The target is a peroxiredoxin from Halobacteria.

Target sequence: MTDGARVTLANVGPGPDTLTLAELADPVEPTDPTTTEEPDPAYEAVVVLLHRDHHCGQCRRQVRAVADRYDEFRERGCQVVSIVPEPRERVTEWQERYDLPFPICADPDAVAGEAFDQPIRLGALGEHFDLVGRMPAALVFNVRSDDATELDAPDQDSSEAKLTLTASHRGRTTMDRPDIDDLLATVDRQA

Starting minibinder sequence: MTEEQMIRRARYLVERNFPSYSPKVKDLVVADWLAEGVTTDKEFFLFMHDVLEFLAVAEERERNQ

Modelled complex:
């Protein structure tokens, strides 16, 4: 598990008010608390989208495209989390405007971007304007599942399910992003 | 292409595509162009798009101050 998965962020979308990425690997509690059935993981995969800034038109287009096809992610057991390096107030404007069906988190100090090596460009302009030239990134994690994709060692992971980074796309430009079909294909390939 | 040719090409294109910006800003665009190592027309168009988008954000922040 990457140390970046321990990042905890304010969420202004669906889900908990405070979201720690690593906790997306946690199993859901059984509906019947008296059952002895093993709990199921909430998700089999997680796509994390690291966005550029509040004014990024391509970022806004991307979250809307994911929202329009969110059911296809959910059919694959895949959650999506968007992270915007802006204050909570600014990220709330995205949620109010787009009504996204997945978590969208505020990361004003860009802790997630730094932890996951989100690309930064335009250093001379950035220094002059005190404005970080972030590029987009998309990260695909798989949850260690009952599929036992590791060594055939039953119940050794019974203590905790974990996120494993299995694919990433770190954009070289603001337009360098996987489209929805690319993301879904990546989720399928890593499953 | 020699380093001098790359600098001359970068300066020419920045002057042509950013005519309304100050000489200071244009110098910074050239510096970032050289740091990026832009050498093809495709790389040039992508770089230009990124710079224009960046500058639009910077201008918006200044208007809101």
């Amino acid at each position: 598990m990457t140390d970046g998965a321990r990042v905890t962020l304010a969420n202004v979308g669906p889900g908990p008010d405070t979201l720690t990425l690593a906790e997306l690997a946690d199993p859901v509690e059984p509906t019947d608390p008296t059952t002895t059935e093993e709990p199921d993981p909430a998700y089999e995969a997680v796509v994390v989208l690291l966005h550029r800034d509040h004014h990024c038109g391509q970022c806004r287009r991307q979250v809307r495209a994911v929202a329009d096809r969110y059911d296809e992610f959910r059919e694959r057991g895949c959650q999506v989390v968007s992270i915007v390096p802006e204050p909570r107030e600014r990220v709330t404007e995205w949620q109010e405007r787009y009504d996204l069906p997945f978590p969208i988190c505020a990361d004003p100090d860009a802790v997630a971007g730094e932890a996951f090596d989100q690309p930064i460009r335009l250093g001379a302009l950035g220094e002059h304007f005190d404005l970080v030239g972030r590029m987009p990134a998309a990260l695909v994690f798989n949850v260690r599942s009952d599929d036992a994709t590791e060594l055939d060692a039953p119940d050794q992971d019974s203590s905790e399910a974990k996120l494993t980074l299995t694919a990433s796309h770190r954009g070289r430009t603001t337009m360098d992003r996987p489209d929805i079909d690319d993301l879904l294909a990546t989720v399928d390939r890593q499953a | 292409m020699t380093e001098e040719q790359m600098i001359r090409r970068a300066r020419y294109l920045v002057e042509r595509n950013f005519p309304s910006y100050s000489p200071k800003v244009k110098d910074l665009v050239v510096a970032d162009w050289l740091a990026e190592g832009v050498t093809t027309d495709k790389e040039f168009f992508l770089f230009m798009h990124d710079v224009l988008e960046f500058l639009a954000v910077a201008e918006e922040r200044e208007r809101n101050q």

All structures and binding effects here are computational predictions, with no experimental measurements behind them.

Binder F47 rests on target L122, and binder F54 lies against target L122, L125, G126, F129, L131 and G133. Does F47R+F54W disrupt association with the target?

Yes, it is predicted to do so severely, and the parent sequence stays. The variant has no reliable binding pose. Arginine may suit the leucine surface poorly, or tryptophan may be too bulky, but the two effects cannot be separated.

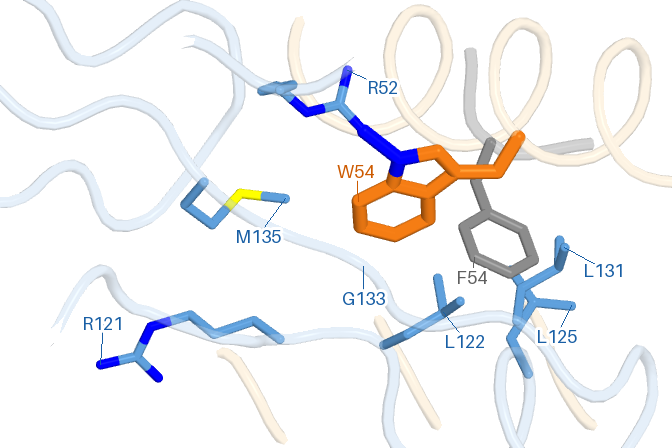
F54W near target L122, L125 and L131, with the old side chain gray, the new one orange and target residues blue. Here and below, any dashes link polar atoms that lie close in one sampled model; a bond that most other predictions lack is treated as absent in the text.

Binder L46 only grazes target T173, and binder N64 has no lasting contact. True or false: L46D+N64R and the parent sequence bind about equally?

False; the variant is predicted to bind better and becomes the parent sequence. D46 settles against T173, and binder E43 gains a salt bridge to target R172. Aspartate may suit this polar loop better than leucine, though neither mutation is isolated. R64 sits near the like-charged target R90, which does not explain a gain.

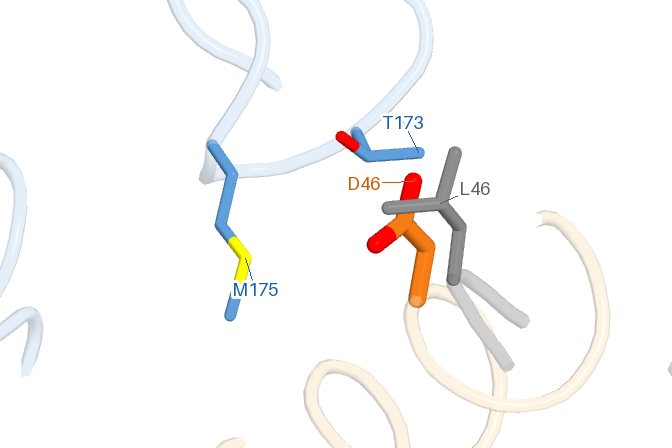
L46D beside target T173 and M175.

Binder D32 touches target L122 and A124 and hydrogen-bonds to the backbone of G123, A124 and L125. Binder E53 forms a salt bridge with target R52. Would D32E+E53N be expected to raise or lower binding?

Lower it greatly, most likely. E32 keeps the backbone bonds, but N53 gives up the salt bridge and leans on target H55, while binder F54 loses target F129. The missing charge is a plausible cause, although the longer E32 may contribute.

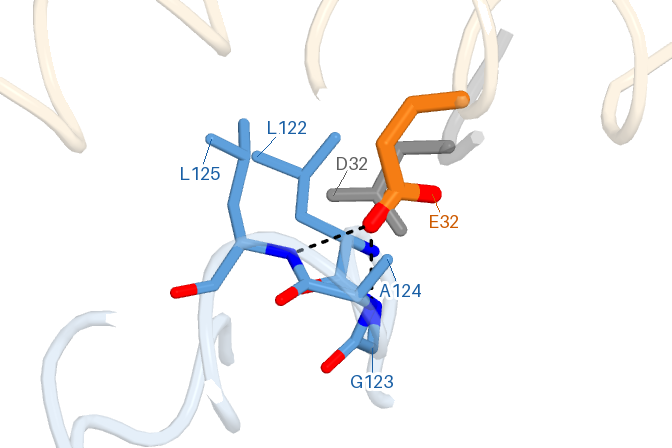
D32E beside target L122, G123, A124 and L125.

Binder Y21, in a loop, has no persistent contact, while binder V57 touches target H55 and L131. Is Y21F+V57I a better, worse or equivalent binder?

Worse, by prediction. F21 remains unengaged, I57 keeps L131 but loses H55, and binder D46 leaves target T173. The larger isoleucine may fit less well, but Y21F could share the blame.

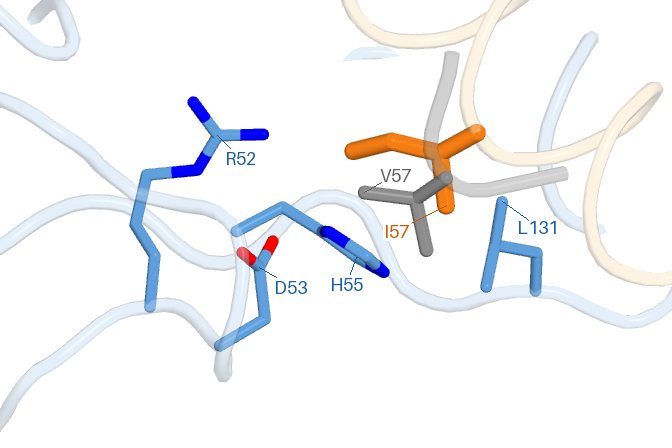
V57I near target H55 and L131.

Binder A56 just brushes target H55. Does A56G weaken the association?

Yes, weaker binding is predicted. G56 has no stable contact, and although binder Y21 and R61 reach target F129, contacts with target R121, R172 and T173 disappear. Glycine tends to destabilize helices, so it may loosen the binder's third helix.

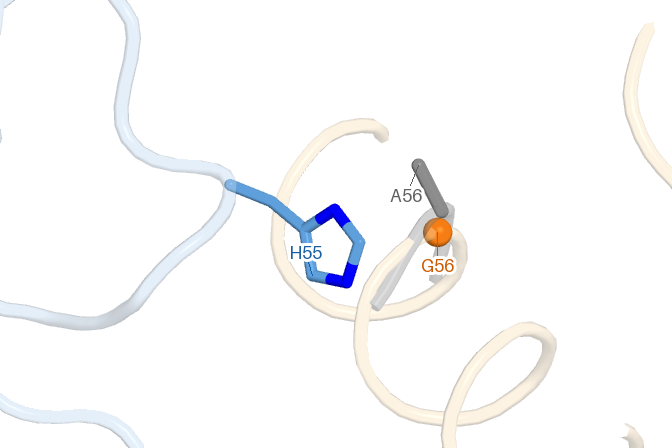
A56G beside target H55.

The parent sequence pairs binder E53 with target R52. True or false: E53K binds about as well?

False; its predicted binding is far worse. K53 finds no steady partner, and a new salt bridge from binder D50 to target R121 does not compensate. This lone mutation suggests that a positive charge is unwelcome beside R52.

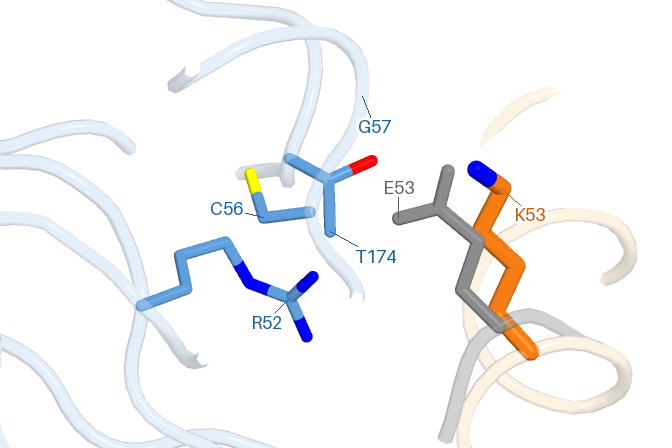
E53K near target R52, C56, G57 and T174.

Binder L28 lies on target A124, L125 and H128, and binder F54 covers the hydrophobic patch around target L122, L125, F129 and L131. Should L28M+F54V raise or lower binding?

It is expected to lower it sharply. No dependable pose emerges. Valine probably cannot fill the space that phenylalanine occupies, though the more flexible methionine may also matter.

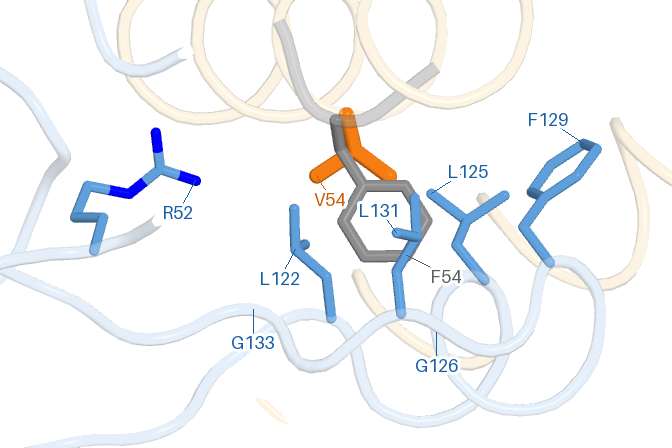
F54V among target L122, L125, F129 and L131.

Binder E36 touches target R121 and forms a salt bridge with it, while binder T39, in a loop, has no regular partner. How does E36Q+T39K rate: better, worse or equivalent?

Better in the prediction, so it becomes the parent sequence. Q36 trades R121 for a backbone hydrogen bond with target R172, and K39 makes no lasting contact. The old salt bridge appears dispensable, but the gain could come from either mutation.

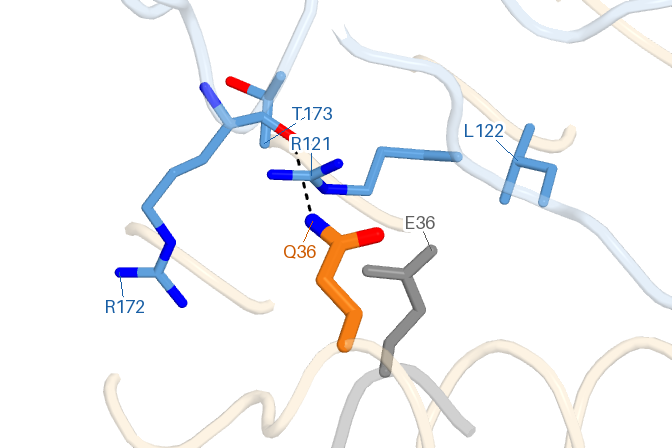
E36Q near target R121 and R172.

Binder D32 hydrogen-bonds to the target backbone from G123 to L125, and binder F54 sits in the neighboring hydrophobic patch. Does D32E+F54Y disrupt association?

Yes, the predicted loss is large, with no trustworthy pose. Tyrosine may bury a hydroxyl among nonpolar groups, and glutamate may be too long for this backbone site. Both variants containing D32E fare badly, but each carries another suspect mutation.

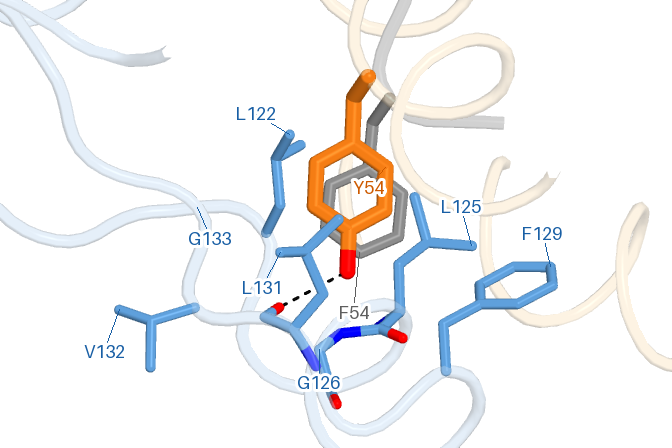
F54Y among target L122, L125, F129 and L131.

Binder D50 touches target M135, T173 and T174, and hydrogen-bonds to both the backbone and side chain of T174. True or false: D50T and the parent sequence bind about equally?

False; D50T is predicted to bind better and is carried forward. T50 keeps M135 and the T174 backbone bond, and adds a backbone hydrogen bond with target R52. Binder E53 now also touches target C56 and hydrogen-bonds to T174 and the G57 backbone. A small neutral neighbor may let E53 seat more fully.

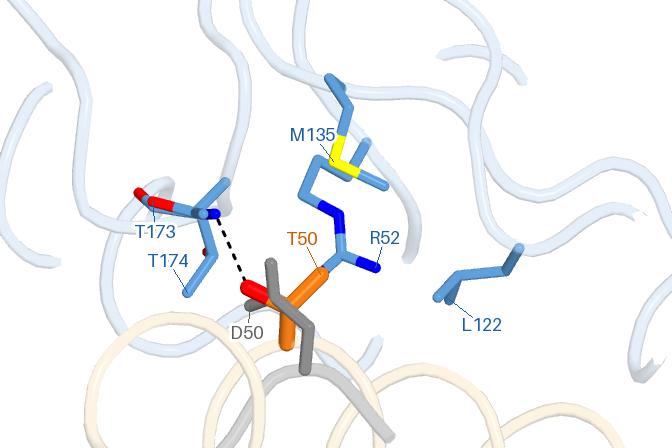
D50T near target R52, M135, T173 and T174.

Neither binder M6, in the first helix, nor W33, in the second, holds a contact with the target. Would M6E+W33Y be expected to raise or lower binding?

Neither; predicted binding is about the same, and the parent sequence is kept. The new residues also make no steady contact, which probably explains the tolerance.

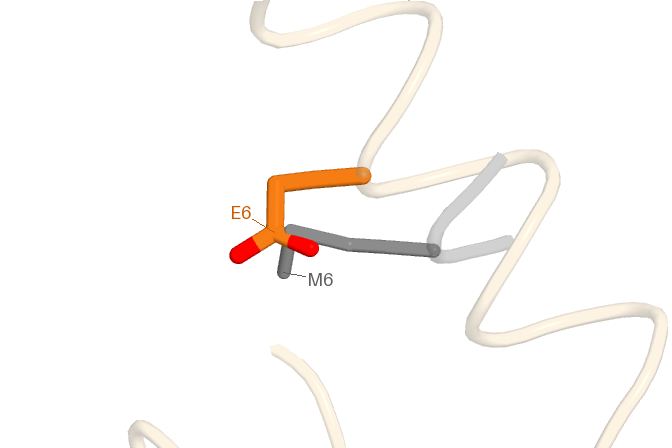
M6E, with no target residue close enough to be drawn.

Binder E53 now engages target R52, C56, G57 and T174, while binder A56 rests on target H55. Is E53D+A56L better, worse or equivalent?

It is modelled as a worse binder. The aspartate retains only a backbone hydrogen bond with R52, and L56 scarcely reaches H55. The shorter acid probably cannot span glutamate's partners, though leucine may also fit poorly.

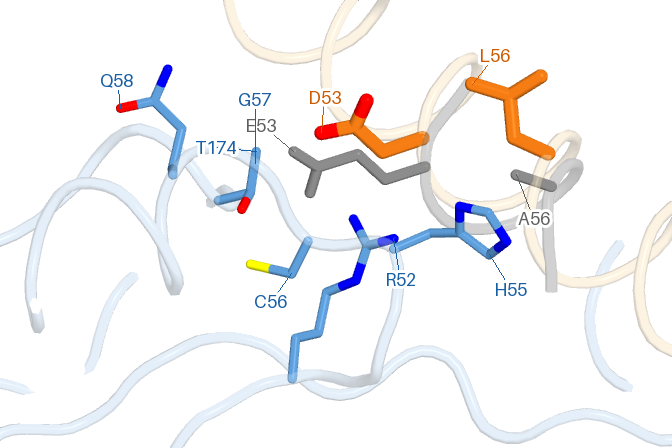
E53D+A56L near target R52, H55, C56, G57 and T174.

Binder E60 touches and hydrogen-bonds to target H55 and forms a salt bridge with target R90. Binder R61 lies on target L131 and hydrogen-bonds to the D130 backbone. Does E60P+R61F disrupt association?

Yes, heavily, according to the prediction. Neither new residue holds a contact, and binder T50 and E53 lose some of theirs. Proline may distort the helix, and phenylalanine cannot supply arginine's side-chain hydrogen bond.

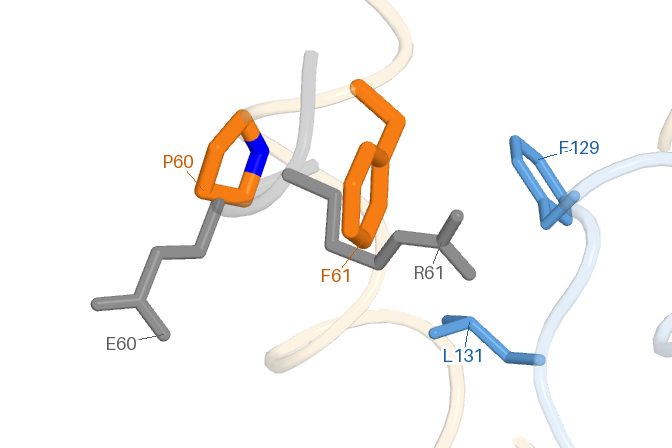
E60P+R61F near target F129 and L131, with the old binder laid onto the new pose.

Binder E53 combines its salt bridge to target R52 with hydrogen bonds to target G57 and T174. True or false: E53F binds about as well as the parent sequence?

False; it is predicted to bind far worse. F53 lies against target H55 and C56 but makes none of those polar links. Together with the asparagine, lysine and aspartate variants, this suggests that the site needs both negative charge and reach.

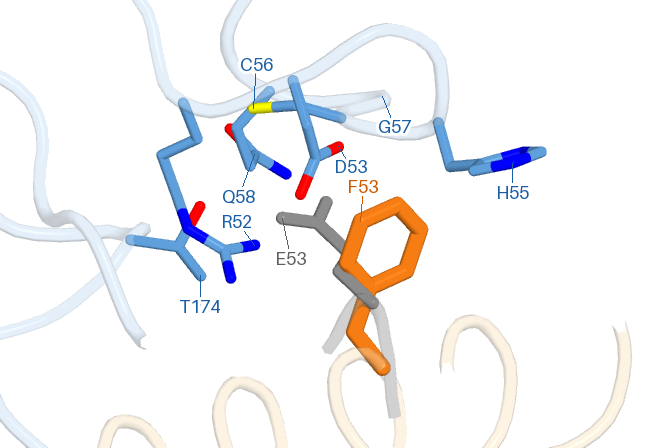
E53F near target R52, H55, C56, G57 and T174.

Binder S20, in a loop, has no stable contact. Binder T50 touches target M135 and T174 and makes backbone hydrogen bonds with R52 and T174. Should S20E+T50D raise or lower binding?

It would most likely lower it. E20 remains unengaged. D50 gains a salt bridge to R52, yet binder E53 loses target C56 and binder Q36 loses target R172. Two acids may compete around R52, consistent with the earlier D50T result, although S20E is not tested alone.

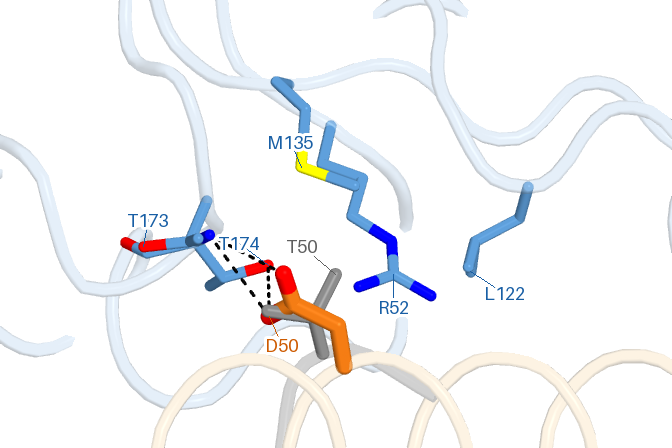
T50D near target R52, M135, T173 and T174.

The best design overall carries E36Q+T39K+L46D+D50T+N64R. It has a confidently modelled interface and is predicted to bind far better than the starting design.

Final sequence: MTEEQMIRRARYLVERNFPSYSPKVKDLVVADWLAQGVKTDKEFFDFMHTVLEFLAVAEERERRQ

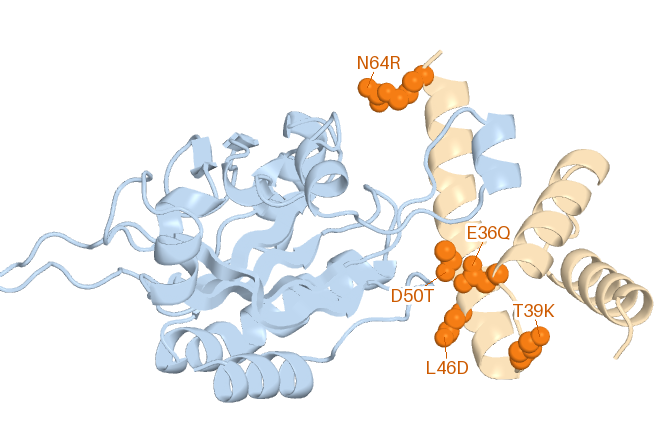
The final complex, with the target pale blue, the binder pale orange and the side chains that differ from the start as orange spheres.

The predictions favor a hydrophobic core facing target L122, L125, F129 and L131, centered on binder F54 and surrounded by V25, L28, V29, F47, V51 and L55. Every variant replacing F54 loses a reliable pose, though always alongside another mutation. Beside this core, the favored design keeps the short acid D32 against the target's G123 to L125 backbone.

The clearest polar preferences are glutamate at binder position 53, facing target R52, and neutral threonine over aspartate at 50. Small A56 and V57 suit the area around target H55, with E60 and R61 adding polar links. Q36 and D46, along the target's R172 to M175 loop, are favored as parts of paired mutations.

The predictions argue against a basic or aromatic residue at 53 and glycine at 56. Less conclusively, they also disfavor shortening the acid at 53, changing the size or polarity of F54, and placing proline at 60.